# Reshaping a minibinder against RraB

Our target is the ribonuclease E inhibitor RraB from Alteromonadaceae, possibly just one domain of it. The site spans helices, strands and loops, with both aromatic and charged side chains.

Here is the target: MVAAKLERIANSGIDISGAHEVEFEFLVNTQKLAKDLVRHFYHPDNSMRTAIKKNRSHSGYIVKLRIDSYLTIKAISENLVWLNKKAKSNFAELESWRVVLRT

And here is our starting minibinder, 74 residues long: MNIEEISLEEFKEYVRRHSSAPIIVLELLYGFEQTERYKKNPELREVVKEAARELREKVKDNPRLRRALERIIE

Predicted starting complex, target first:
Amino acid sequence: MVAAKLERIANSGIDISGAHEVEFEFLVNTQKLAKDLVRHFYHPDNSMRTAIKKNRSHSGYIVKLRIDSYLTIKAISENLVWLNKKAKSNFAELESWRVVLRT
Amino acid sequence: MNIEEISLEEFKEYVRRHSSAPIIVLELLYGFEQTERYKKNPELREVVKEAARELREKVKDNPRLRRALERIIE
């Protein structure tokens, strides 16, 4: 449902041209698994930015990943497929994504 | 993908296929930089740098991505 979500974002008045910071959230069961996943999101140029938070609503942890992405169906879908493969290989569930708004 | 055994043609096709998602390409390029194959092969290094130059033109409006690619081109 990438297209529908992008349409809602465009209709909200946000300028979707160019690259934006996009945040992906992953559910993991343990802190060790969260740390393991974060190690797979390392680039020396800081193009992947991560954080680990305890899941307040459920047991477990949330791994957050921010990258720069164009807001096109192709770009977002390719990142989702790629990140979902990484998540499955590391016992994590790719839960959601959102555009990080500039203030 | 087996970064130690990928052919130059397979590398170029991967970059072309994923050029809409620069993070995916950067992952591959950083992977290459860590291999002995890359360190010992000037031809491979130049192919990788040329791919980085081409991607830089597509992302020139994003300073973080541009800067990352410029580091690889050096």
């Amino acid at each position: 449902m990438v297209a529908a979500k992008l349409e809602r974002i465009a209709n909200s008045g946000i300028d979707i041209s160019g690259a934006h910071e996009v945040e992906f959230e992953f559910l993991v069961n343990t802190q060790k698994l969260a740390k393991d996943l974060v190690r797979h999101f390392y680039h020396p140029d800081n193009s992947m930015r991560t954080a680990i938070k305890k899941n307040r609503s459920h047991s477990g942890y949330i791994v957050k990943l921010r990258i720069d992405s164009y807001l096109t169906i192709k770009a977002i879908s390719e990142n989702l497929v790629w990140l979902n493969k990484k998540a499955k290989s590391n016992f994590a569930e790719l839960e959601s994504w959102r555009v990080v708004l500039r203030t | 993908m087996n970064i130690e055994e990928i052919s130059l043609e397979e590398f170029k096709e991967y970059v072309r296929r994923h050029s809409s998602a620069p993070i995916i390409v950067l992952e591959l390029l950083y992977g290459f930089e860590q291999t002995e194959r890359y360190k010992k092969n000037p031809e491979l290094r130049e192919v990788v740098k040329e791919a980085a130059r081409e991607l830089r033109e597509k992302v020139k409006d994003n300073p973080r991505l541009r800067r990352a690619l410029e580091r690889i081109i050096e």

All structures and binding outcomes here are predictions, with no experimental affinity measurements behind them. We make each variant from the best design so far, the parent sequence, and compare the two. Replacements always belong to the binder.

## p.Phe11Leu

We begin with p.Phe11Leu, which gives a predicted loss. Neither side chain at this helix 1 position keeps a steady contact with RraB, so the interface offers no explanation.

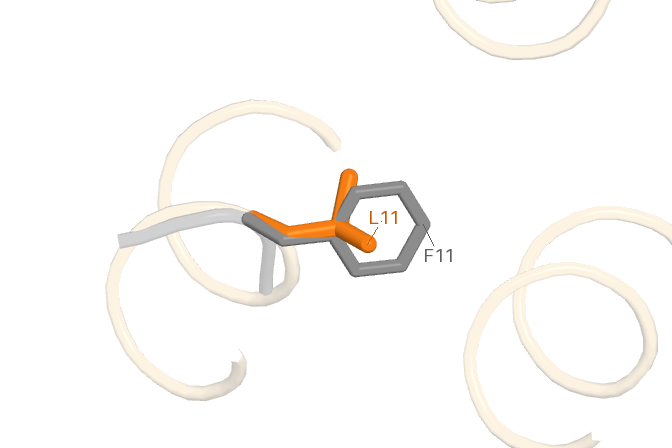
The p.Phe11Leu replacement, with no target residue near enough to draw; close-ups show old side chains in gray, new ones in orange and target residues in blue. Each close-up shows one of several predicted models, with close polar atoms joined by dashes; some don't hold up in repeat predictions, and the text doesn't count them.

## p.Arg64Gln

The replacement p.Arg64Gln is predicted to weaken binding greatly. In helix 5, the arginine forms a salt bridge with target Asp68, despite the like charge of target Arg49 nearby. The variant cannot be placed reliably, but neutral glutamine would forfeit that bridge.

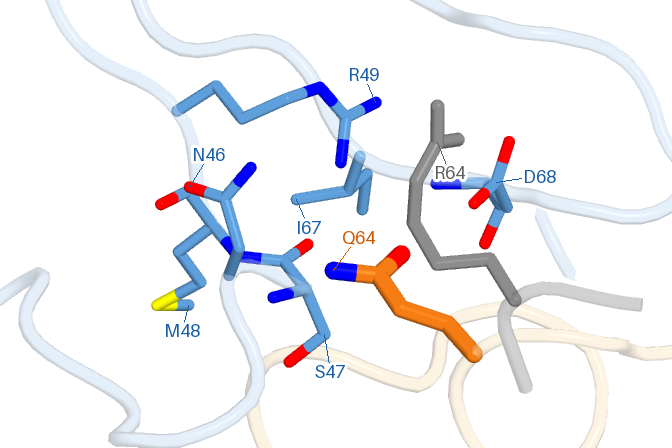
The p.Arg64Gln variant laid onto the parent's pose, near target Arg49 and Asp68.

## p.Glu27Tyr and p.Lys58Ile

Together, p.Glu27Tyr and p.Lys58Ile come out far behind in the prediction. In helix 2, tyrosine trades glutamate's hydrogen bond to target His43 and salt bridge with Lys86 for hydrogen bonds to His40. In helix 4, the backbone hydrogen bond from position 58 to target Tyr70 disappears. Either change could be responsible.

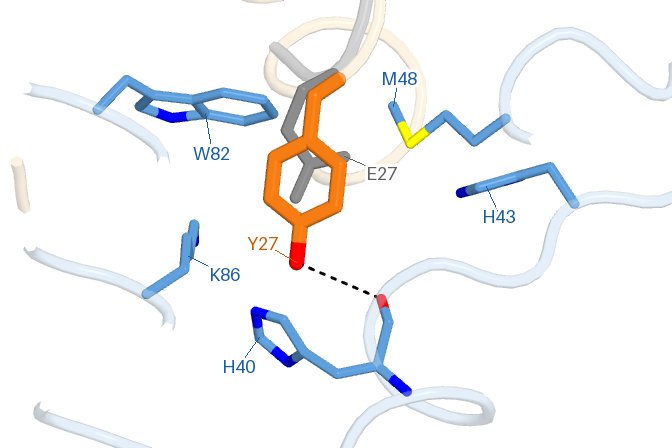
The p.Glu27Tyr replacement among target His40, His43, Trp82 and Lys86.

## p.Ile24Thr and p.Val59Ile

With p.Ile24Thr and p.Val59Ile, we see a large predicted loss. The parent's Ile24, in helix 2, rests against target Glu78 and Trp82, and its loop residue Val59 against Tyr70. Smaller, polar threonine may cover the tryptophan poorly, though the variant's placement is too uncertain to tell.

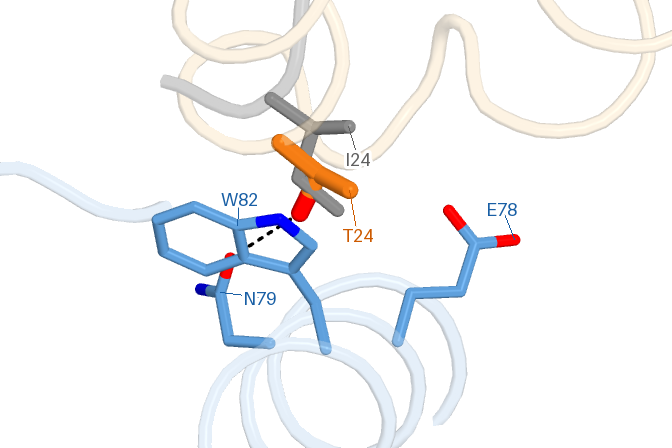
The p.Ile24Thr replacement beside target Glu78, Asn79 and Trp82.

## p.Ile24Val and p.Tyr30His

The variant carrying p.Ile24Val and p.Tyr30His is expected to be a weaker binder. Valine keeps target Trp82 but loses Glu78. Further along helix 2, tyrosine lies against target His43, Pro44 and Asp45, hydrogen bonding to the aspartate; the shorter histidine holds none of these steadily.

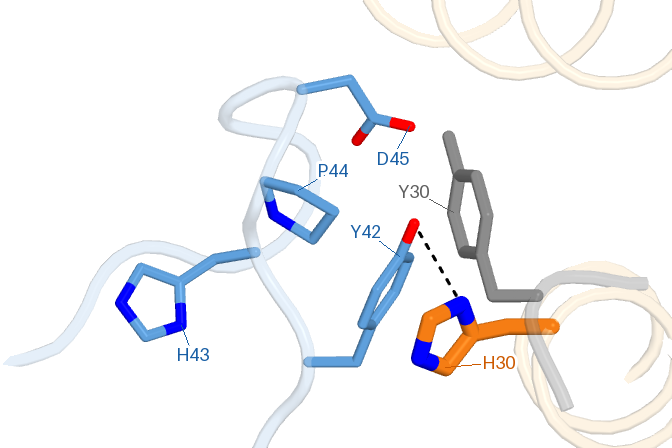
The p.Tyr30His replacement beside target His43, Pro44 and Asp45.

## p.His18Asn and p.Ile24Val

Combining p.His18Asn with p.Ile24Val is predicted to diminish binding sharply. Both withdraw from target Glu78: asparagine loses the hydrogen bond that histidine makes from helix 1, and valine loses isoleucine's packing. New contacts from binder Ala21 to that glutamate apparently cannot compensate.

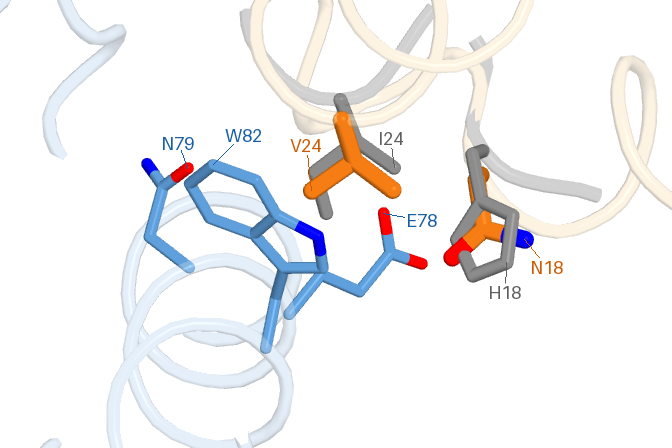
The p.His18Asn and p.Ile24Val replacements near target Glu78, Asn79 and Trp82.

## p.Ala21Glu and p.Glu27Asp

The pair p.Ala21Glu and p.Glu27Asp brings a large predicted loss, with no dependable model of the complex. The loop alanine only grazes target Ala75, Glu78 and Asn79, so a glutamate there might meet repulsion. Aspartate, meanwhile, may be too short to reach target Lys86.

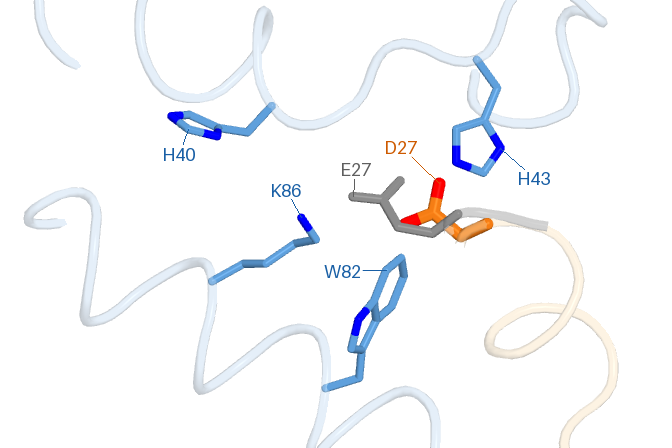
The variant laid onto the parent's pose, showing p.Glu27Asp near target His43, Trp82 and Lys86.

## p.Glu27Met and p.Glu57Asp

Now p.Glu27Met with p.Glu57Asp comes out behind in the prediction. Methionine nestles against target His43, Met48 and Trp82 but gives up glutamate's polar bonds. The hydrogen bonds from binder His18 and Tyr30 also vanish. Position 57, in helix 4, has no steady target contact either way, though we cannot exclude an indirect effect.

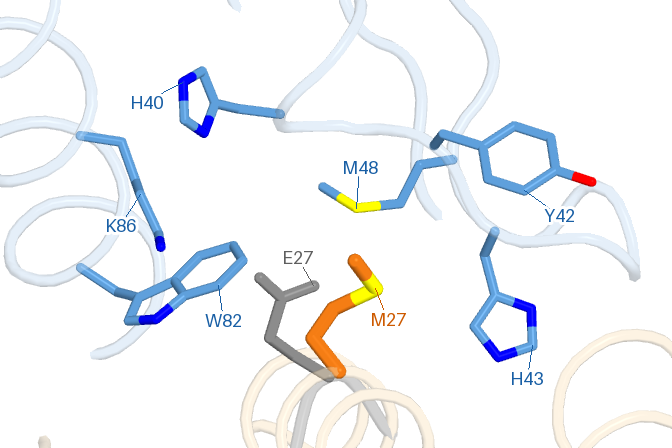
The p.Glu27Met replacement among target His43, Met48, Trp82 and Lys86.

## p.Ile24Val

On its own, p.Ile24Val is predicted to weaken binding. Valine, one carbon smaller, still meets target Trp82 but no longer Glu78, suggesting that isoleucine's reach matters. This also implies that p.His18Asn deepened the earlier, larger loss.

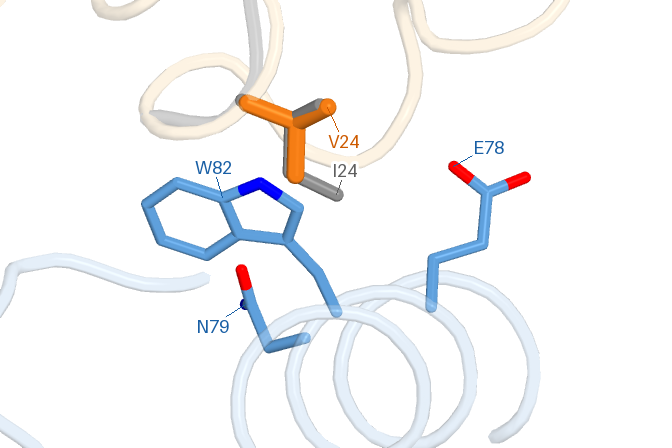
The p.Ile24Val replacement beside target Glu78, Asn79 and Trp82.

## p.Ile23Gln and p.Glu27Ser

Together, p.Ile23Gln and p.Glu27Ser are predicted to boost binding. In helix 2, glutamine preserves isoleucine's contacts with target Ser47, Met48, Ile67 and Trp82, while its amide can hydrogen bond, here to Ser47. Serine stays against Trp82 without the Lys86 salt bridge, so that bridge is dispensable in this combination. Binder Pro22 also meets target Tyr70. We cannot divide the credit, and both replacements enter the parent sequence.

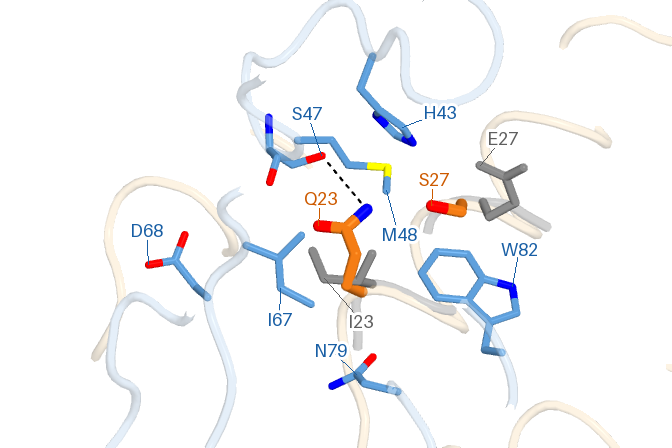
The p.Ile23Gln and p.Glu27Ser replacements among target His43, Ser47, Met48, Ile67 and Trp82.

## p.His18Asn

Taken alone, p.His18Asn produces a large predicted loss. The variant has no trustworthy placement, but the parent's histidine hydrogen bonds to target Glu78. Asparagine is polar too, yet probably lacks the reach or geometry to substitute.

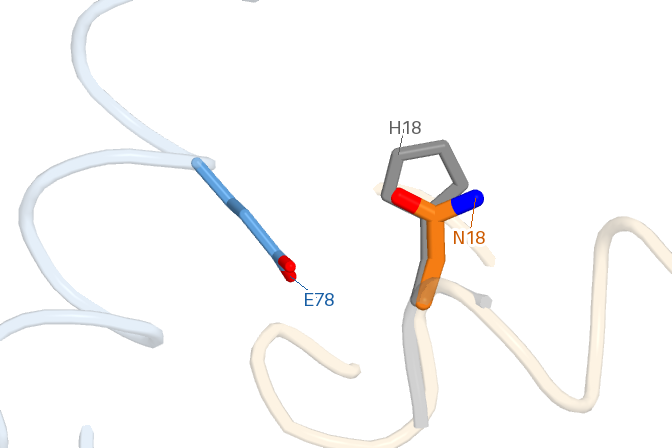
The p.His18Asn replacement beside target Glu78.

## p.Lys58Tyr and p.Arg71Tyr

With p.Lys58Tyr and p.Arg71Tyr, we expect a much weaker binder. In the current parent, Arg71 in helix 5 forms a salt bridge with target Asp45, which tyrosine cannot reproduce. Whether the backbone bond from position 58 to target Tyr70 survives is unknown, because the complex is poorly defined.

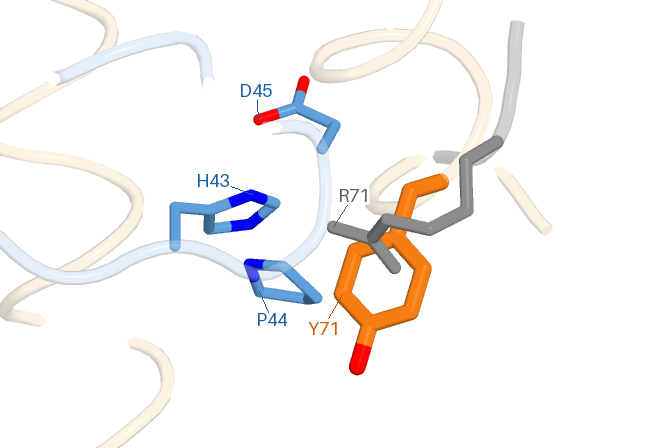
The p.Arg71Tyr replacement near target His43, Pro44 and Asp45.

## p.Ser20Val and p.Ile24Leu

The variant with p.Ser20Val and p.Ile24Leu falls far behind in the prediction and has no reliable placement. The parent's loop serine touches target Lys74, and valine adds nonpolar bulk there. Leucine matches isoleucine's size but branches differently, perhaps fitting poorly against target Glu78 and Trp82.

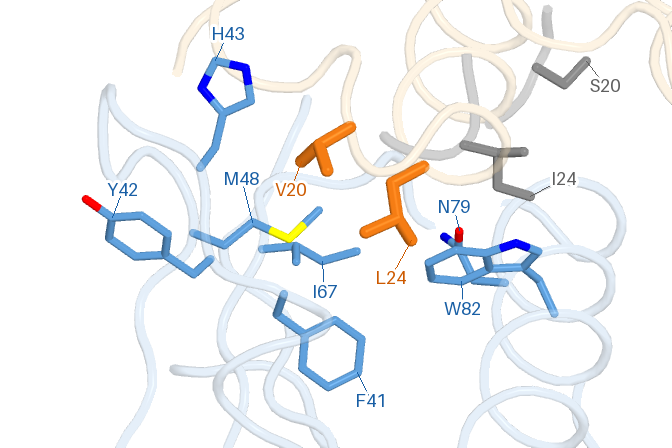
The p.Ser20Val and p.Ile24Leu replacements, with target residues including Met48, Asn79 and Trp82.

## p.Ala68Leu

The replacement p.Ala68Leu is predicted to diminish binding severely. This helix 5 alanine sits against target Asp45. A bulky, nonpolar leucine may crowd that charged loop residue, although the variant's arrangement remains unresolved.

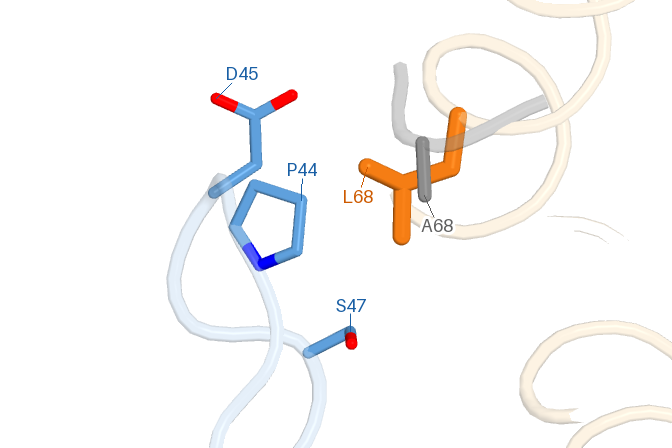
The p.Ala68Leu replacement beside target Pro44, Asp45 and Ser47.

## p.Asp61Thr

For p.Asp61Thr, the predicted loss is large. This loop aspartate hydrogen bonds to target Tyr70 in the starting design but has no steady contact in the current parent; threonine merely brushes that ring. Binder Val59 loses Tyr70 and Gln23 loses Trp82, hinting at a wider shift.

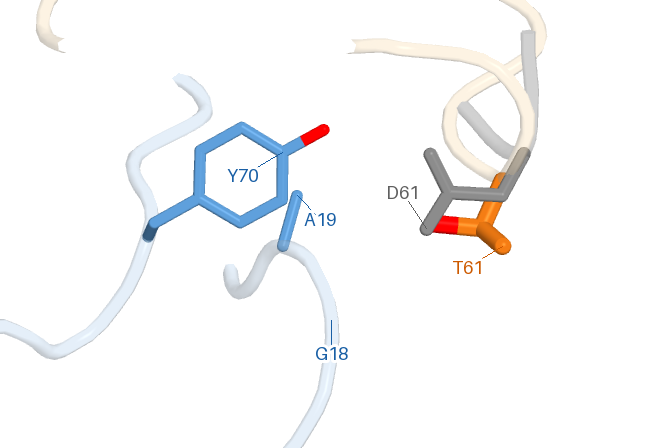
The p.Asp61Thr replacement near target Gly18, Ala19 and Tyr70.

## p.Val59Asn and p.Ala68Leu

Pairing p.Val59Asn with p.Ala68Leu is again expected to give a much weaker binder, with no credible placement. Polar asparagine replaces a valine that leans on target Tyr70. Since the leucine alone already causes a large predicted loss, we learn little about position 59.

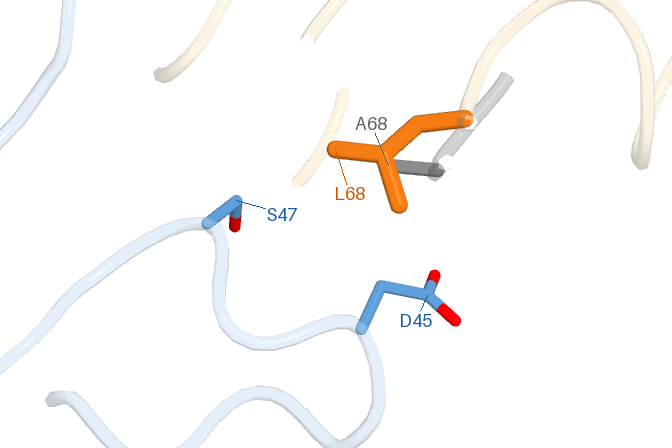
The p.Ala68Leu replacement beside target Asp45 and Ser47.

## p.Asn62Ile

With p.Asn62Ile, we get a predicted gain. Isoleucine retains the loop asparagine's contacts with target Ala19 and Asp68 and adds Tyr70, whose ring plausibly suits a nonpolar neighbor. Binder Val59 lets go of Tyr70 and Leu65 of Asp68, but we carry the replacement forward.

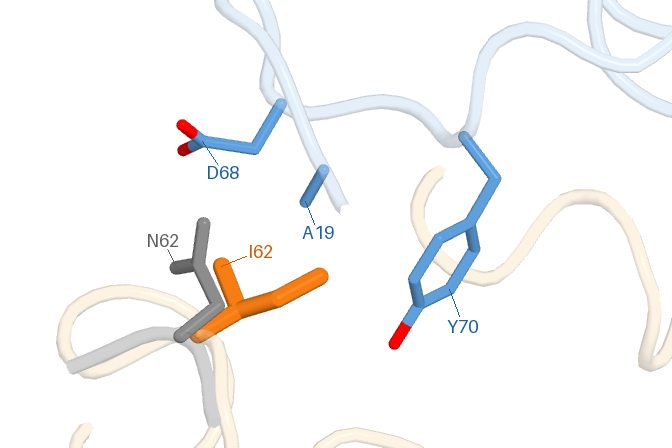
The p.Asn62Ile replacement among target Ala19, Asp68 and Tyr70.

## The design with p.Ile23Gln, p.Glu27Ser and p.Asn62Ile

Our best design overall carries these three replacements and is predicted to bind more strongly than the start. In its confidently modelled interface, binder Ser27 also hydrogen bonds to target His43, and Asp61 to target Tyr70.

Here is its sequence: MNIEEISLEEFKEYVRRHSSAPQIVLSLLYGFEQTERYKKNPELREVVKEAARELREKVKDIPRLRRALERIIE

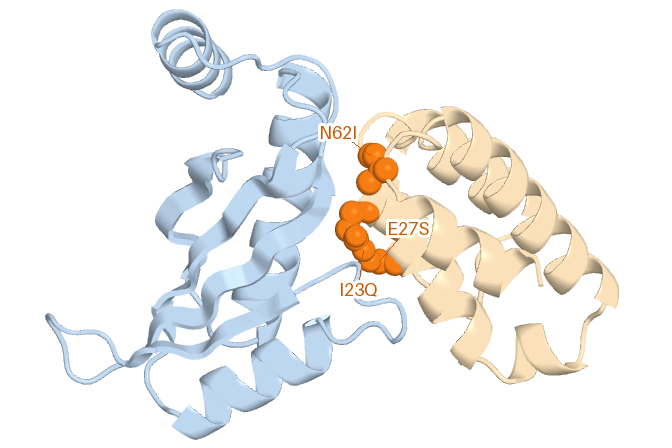
The whole final complex, with the target pale blue, the binder pale orange and side chains that differ from the start as orange spheres.

So what does RraB want from a binder? Around target Glu78 and Trp82, the predictions favor a hydrogen-bonding histidine at binder position 18 and a full-length isoleucine at 24. They favor glutamine at 23, reaching target Ser47, together with a small serine at 27. Tyrosine at 30 covers target His43 and Pro44, though we never change it alone.

Around target Asp68 and Tyr70, they favor a positive arginine at binder position 64, a nonpolar isoleucine at 62 and aspartate at 61, with the backbone at 58 supplying a hydrogen bond. Beside target Asp45, they favor a small alanine at 68.

The predictions argue against shortening binder residues 18 or 24, neutralizing 64, enlarging 68 or putting threonine at 61. Even away from the interface, they prefer phenylalanine to leucine at position 11.